Biochemist: The target is glutaredoxin from Pseudomonadota.

Target sequence: MIKLFFKALRLILMPFMLLWAKLAMPRGIVRPPRIQDKIDAECRQLALYHFKTCPFCIKVRHEMARLSLPITLLDAQHDPKHRADLLEGGGKIQTPCLQITDQAGGVQWLYESKVIISYLQALSSPPTPEINT

Starting minibinder sequence: SKAIEDAIRYLREEGGFPDSELEKAREEVRRAREEYGASEEELVIVIIFFYLRVHLAHMREMYHRVVRRIGREYGLHPGLVHFLEHN

Structural biologist: The structures and binding effects are all computed, not measured, and may be mistaken.

Biochemist: The first candidate has Y10W, E13Y and P18H. In binder helix 1, Y10 rests on target K3 and F6, and E13 grazes target F51. Loop residue P18 meets target F56 and Q94. Does it hold on as well as before?

Structural biologist: No, it is predicted to hold on far less well. No reliable bound arrangement emerges, so contacts cannot explain the loss. The start remains the parent sequence.

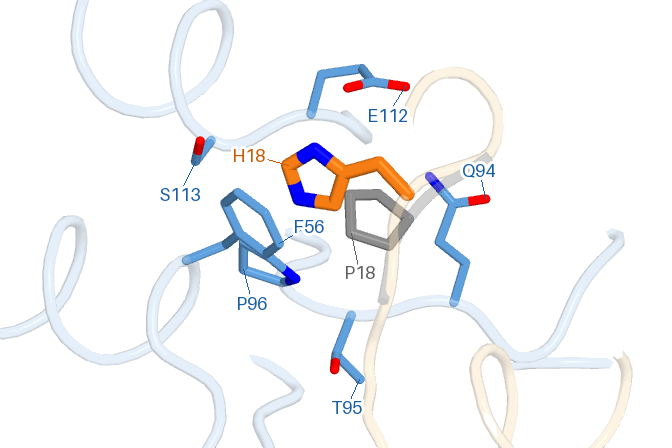
P18H near target F56, Q94 and E112, with the old side chain gray, the new one orange and target residues blue. In every panel, a dashed line is a polar contact in that particular model; the text goes by what most predictions agree on, which may be fewer bonds.

Biochemist: Consider E14N, V44Q and I47L. Binder E14, in helix 1, forms a salt bridge with target R10. In helix 3, V44 has no steady partner and I47 brushes target F6. Is the effect on affinity enhancing, neutral or detrimental?

Structural biologist: Enhancing, as modelled, and this becomes the parent sequence. N14 makes a backbone hydrogen bond to target R10, Q44 packs against target I2, and L47 stays peripheral. Helix 1 also gains contacts with target I2, R83 and Q94. The broader interface may help, but no single edit can take credit.

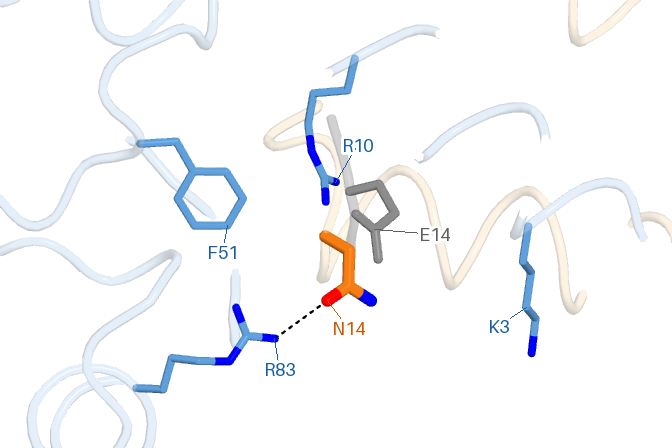
E14N with target R10, F51 and R83.

Biochemist: Binder N14 has that backbone bond, and its neighbor G15 lightly touches target R10, F51 and C54. Do N14D and G15Y make the binder stickier?

Structural biologist: No, it is expected to be much less sticky, so both are dropped. D14 keeps the bond and adds a salt bridge to target R83. Y15 lies against target F6 and R10 and hydrogen-bonds to the backbone of target F6 and K7. These seemingly useful contacts leave the loss unexplained.

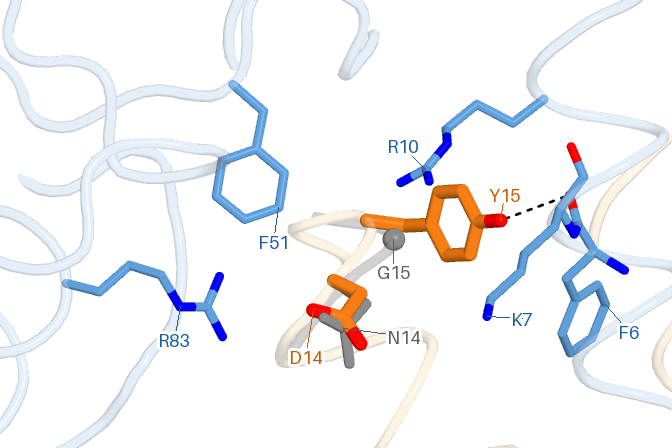
G15Y and N14D with target F6, K7, R10 and R83.

Biochemist: What about E13I, H58V and Y63I? Binder E13 contacts target R83 and I93. In helix 3, H58 sits against target P55, F56 and K59, and Y63 against target W20. Is the hold as good?

Structural biologist: Yes, about as good in the prediction, and the parent sequence stays. I13 only skims target F51 and I93, V58 meets target M17 and P55, and I63 still covers target W20. Retained hydrophobic packing, plus new contacts from binder M62 and R65, may offset what is lost.

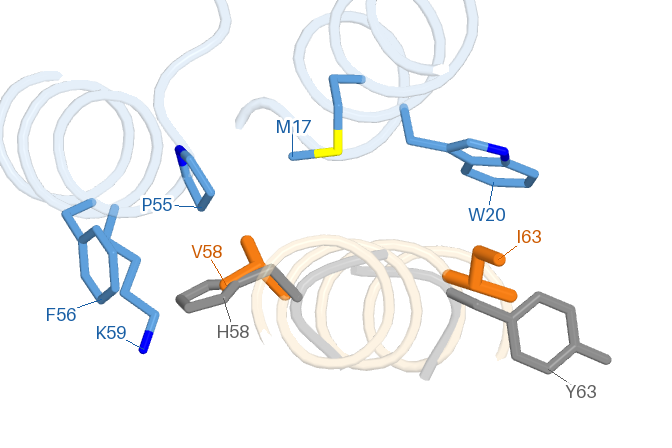
H58V and Y63I with target M17, W20 and P55.

Biochemist: Take Y10E alone, replacing the binder ring that lies on target K3 and F6. How would you classify its effect on affinity?

Structural biologist: The computed effect is enhancing, so Y10E joins the parent sequence. E10 keeps both packing partners and adds a salt bridge to target R10. Glutamate probably suits this basic patch because its methylenes can pack while its tip pairs with arginine. The gain comes despite binder R9 now lying near the like-charged target K3.

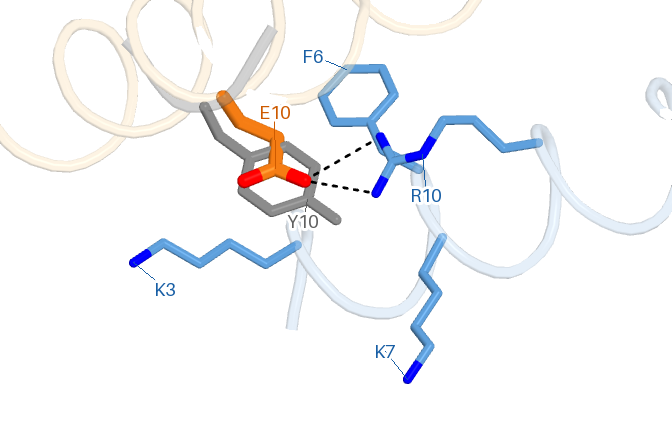
Y10E with target K3, F6 and R10.

Biochemist: Binder N14 now hydrogen-bonds to target R83, and E73, in helix 3, pairs with target R27. Is a candidate with N14D and E73R stickier?

Structural biologist: No, it is predicted to be less sticky, and neither edit is kept. R73 has no steady partner. D14 forms a salt bridge to target R10, while binder E10 loses its own and binder R12 leaves target Q94. The two acids may compete for one arginine, though the edits are not separated here.

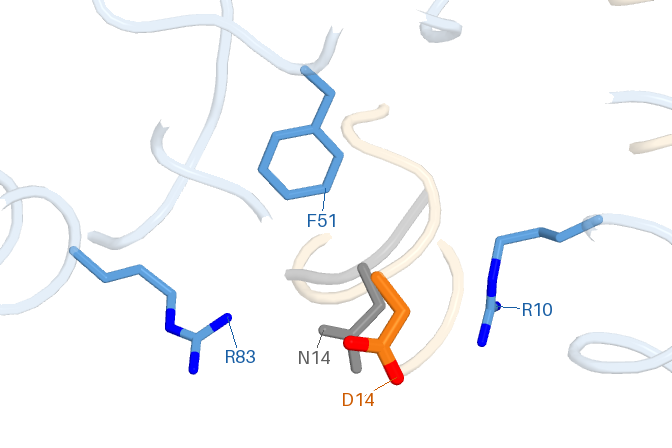
N14D with target R10, F51 and R83.

Biochemist: Next are P18V and D19Y. Binder P18 leans on target F56. D19, in helix 2, forms a salt bridge with target K92 and hydrogen bonds with target Q94 and E112, despite sharing E112's charge. Does this candidate hold on as well?

Structural biologist: No, its modelled hold is far weaker, and it is set aside. There is no dependable placement on the target. Losing proline's rigidity or aspartate's polar network could be responsible.

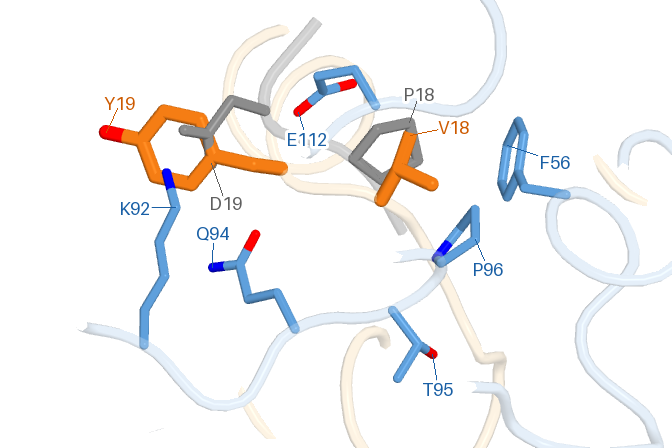
D19Y and P18V with target F56, K92, Q94 and E112.

Biochemist: Y63R replaces the binder tyrosine lying against target W20. Enhancing, neutral or detrimental?

Structural biologist: Detrimental to predicted affinity, so Y63 stays. R63 hardly reaches target W20, and new contacts from binder Y51, M59 and R69 do not compensate. The tryptophan likely prefers a ring or a nonpolar partner, such as the earlier isoleucine, to a flexible charged chain.

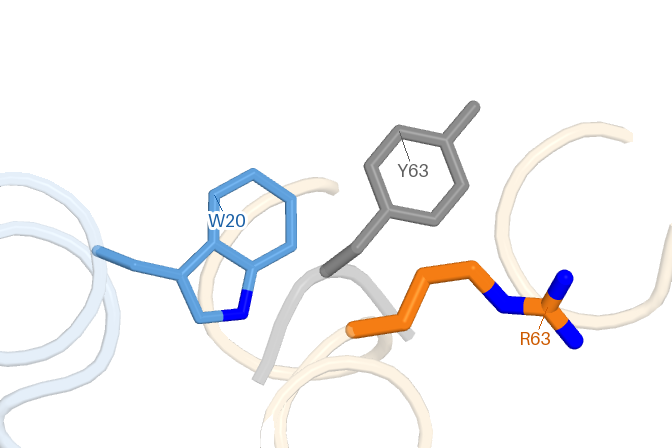
Y63R with target W20.

Biochemist: Now D19Q, E21I and R65Y. Binder D19 has its polar network, and E21, also in helix 2, rests on target F56. R65, in helix 3, hydrogen-bonds to target H62 and the backbone of target A24. Any stickier?

Structural biologist: No, far less sticky by prediction, so the parent sequence stands. Q19 retains only a backbone bond to target E112. I21 still meets target F56, and Y65 touches target A24 without either hydrogen bond. Binder F17 also loses its backbone bond to target Q94. Stripping polar links from two regions plausibly explains the drop.

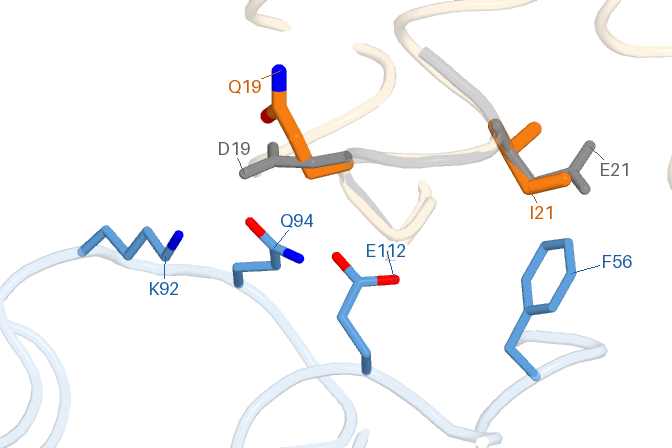
D19Q and E21I with target F56, K92, Q94 and E112.

Biochemist: E73K alone reverses the binder charge that pairs with target R27. Does it still hold on as well?

Structural biologist: Yes, it is expected to hold about as well, though it is not adopted. K73 has no lasting contact, so that salt bridge seems dispensable. This also suggests that N14D was the costlier edit when combined with E73R.

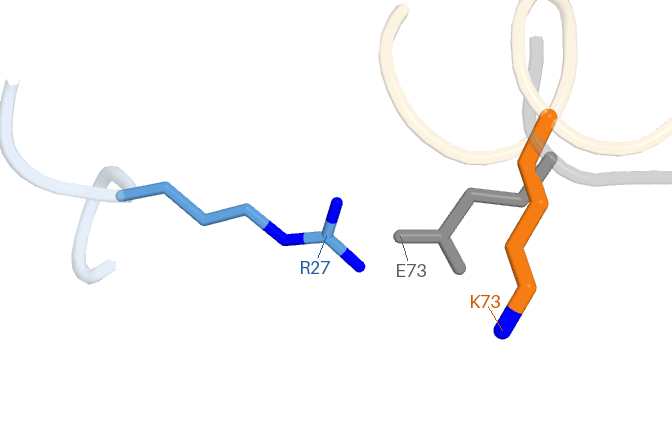
E73K with target R27.

Biochemist: How do G15E and H58F affect affinity? Binder G15 only grazes target R10, F51 and C54, while H58 now sits against target M17, P55, I58 and K59.

Structural biologist: They enhance computed affinity, and both enter the parent sequence. E15 packs against target F6 and R10 and takes over the R10 salt bridge from binder E10. Binder R9 no longer crowds target K3, though binder I48 leaves target F6. F58 keeps histidine's partners, and its nonpolar ring may better suit that largely hydrophobic patch. Either edit, or both, could supply the gain.

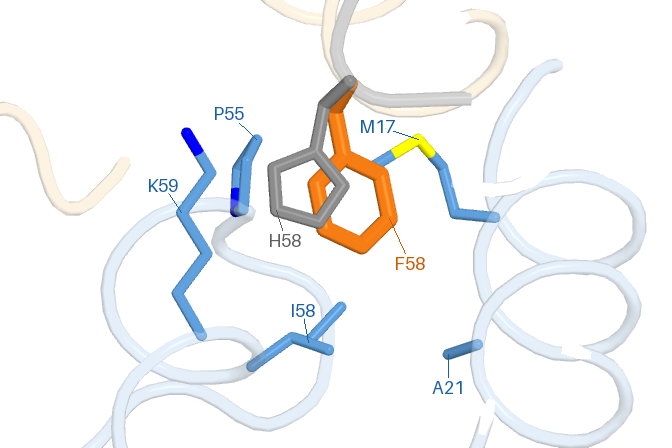
H58F with target M17, P55, I58 and K59.

Biochemist: Consider G16K, Y51D and F58V. Binder loop residue G16 brushes target F51, C54, F56 and T95. In helix 3, Y51 lies on target F6 and L9, and F58 occupies the patch just described. Is this candidate stickier?

Structural biologist: No, it is modelled as much less sticky and is discarded. No trustworthy bound structure is available. Valine at 58 was tolerated in another combination, so I suspect the new charges at 16 or 51, beside nonpolar target surfaces.

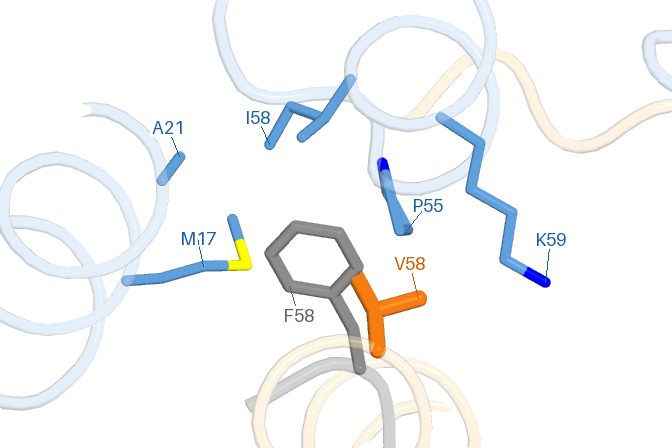
F58V with target M17, P55, I58 and K59.

Biochemist: And E13K with Y51R? Binder E13 makes a backbone hydrogen bond to target R83 and touches target I93, while Y51 covers target F6 and L9. Is the hold preserved?

Structural biologist: No, the predicted hold is far weaker, so neither carries forward. K13 merely brushes target F51, and R51 presses against the like-charged target R10. Binder A7 and E10 also lose their packing. Repulsion and lost aromatic contact are likely contributors, although E13K may share the blame.

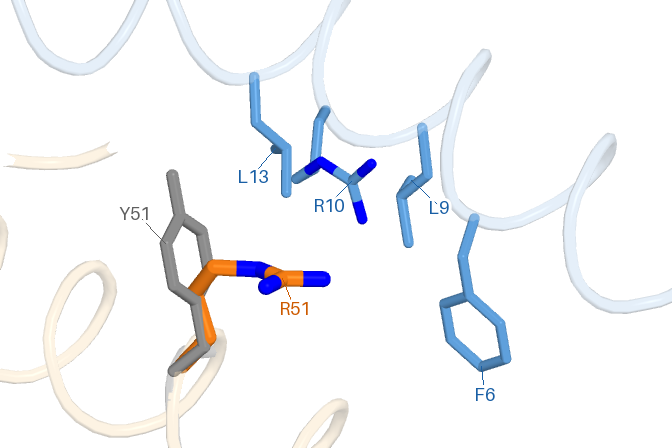
Y51R with target F6, L9 and R10.

Biochemist: Classify R30K with Q44I. Binder R30, in helix 2, has no steady target contact, and Q44 rests against target I2.

Structural biologist: Neutral for predicted affinity, leaving the parent sequence unchanged. K30 also lacks a partner, and I44 only just reaches target I2. Close packing from position 44 therefore appears optional.

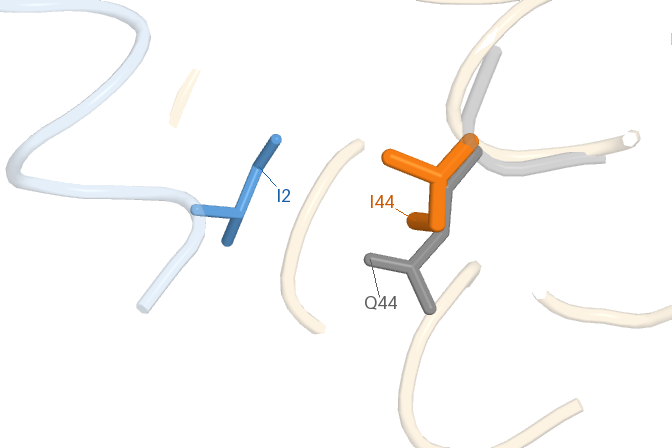
Q44I with target I2.

Biochemist: Y63N puts a small amide where the binder's ring meets target W20. Does that make it stickier?

Structural biologist: No, less sticky as computed, and Y63 is retained. N63 scarcely touches target W20, and binder V66 loses that contact too, although binder M62 gains target A21. As with arginine, the likely problem is too little nonpolar surface against the tryptophan.

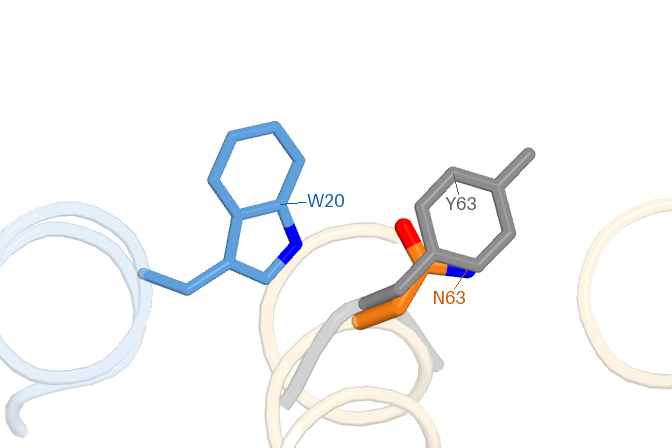
Y63N with target W20.

Biochemist: Binder A7, in helix 1, touches target I2, and E21 lies against target F56. With A7I and E21L, does it hold on as well?

Structural biologist: No, it is expected to hold far less well, and both edits are left out. I7 reaches target I2 and F6, L21 still meets target F56, and binder I48 regains target F6. However, binder E10 loses target K3 and F6, and E15 loses F6 too. The bulkier I7 may displace helix 1, but both candidates replacing E21 fare badly, so that glutamate may matter as well.

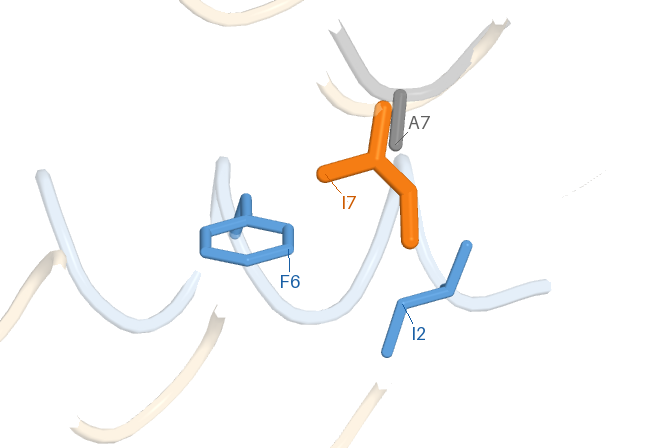
A7I with target I2 and F6.

Biochemist: Which candidate ranks best overall?

Structural biologist: The one carrying Y10E, E14N, G15E, V44Q, I47L and H58F. It is predicted to bind far better than the start, with a confidently modelled interface.

Its sequence is: SKAIEDAIRELRENEGFPDSELEKAREEVRRAREEYGASEEELQIVLIFFYLRVHLAFMREMYHRVVRRIGREYGLHPGLVHFLEHN

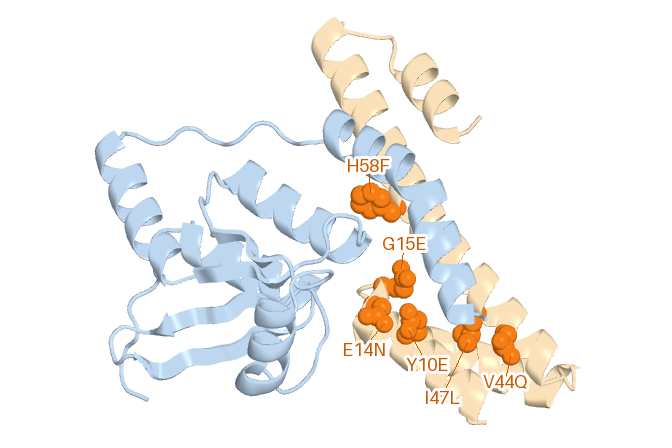
The whole final complex, with the target pale blue, the binder pale orange and side chains that differ from the start as orange spheres.

Biochemist: What does this target want from a binder?

Structural biologist: The predictions favor a largely hydrophobic face on binder helix 3: Y51 on target F6 and L9, H55 and F58 around target M17 and P55, and M59, M62, Y63 and V66 around target W20. Position 63 appears to need an aromatic or sizable nonpolar side chain.

In helix 1, they favor glutamates at 10 and 15 near target K3, F6 and R10, with neutral asparagine at 14. The best candidate also keeps binder F17, P18 and E21 on target F56, along with polar links from binder D19 to target K92 and Q94, and from binder R65 to target H62. Binder positions 30, 44 and 73 look more tolerant.

The predictions disfavor arginine or asparagine at binder position 63. With less certainty, because these edits come in combinations, they also disfavor charge at 51, aspartate at 14, bulky replacements at 7 or 16, tyrosine at 15, and replacing P18, D19, E21 or R65.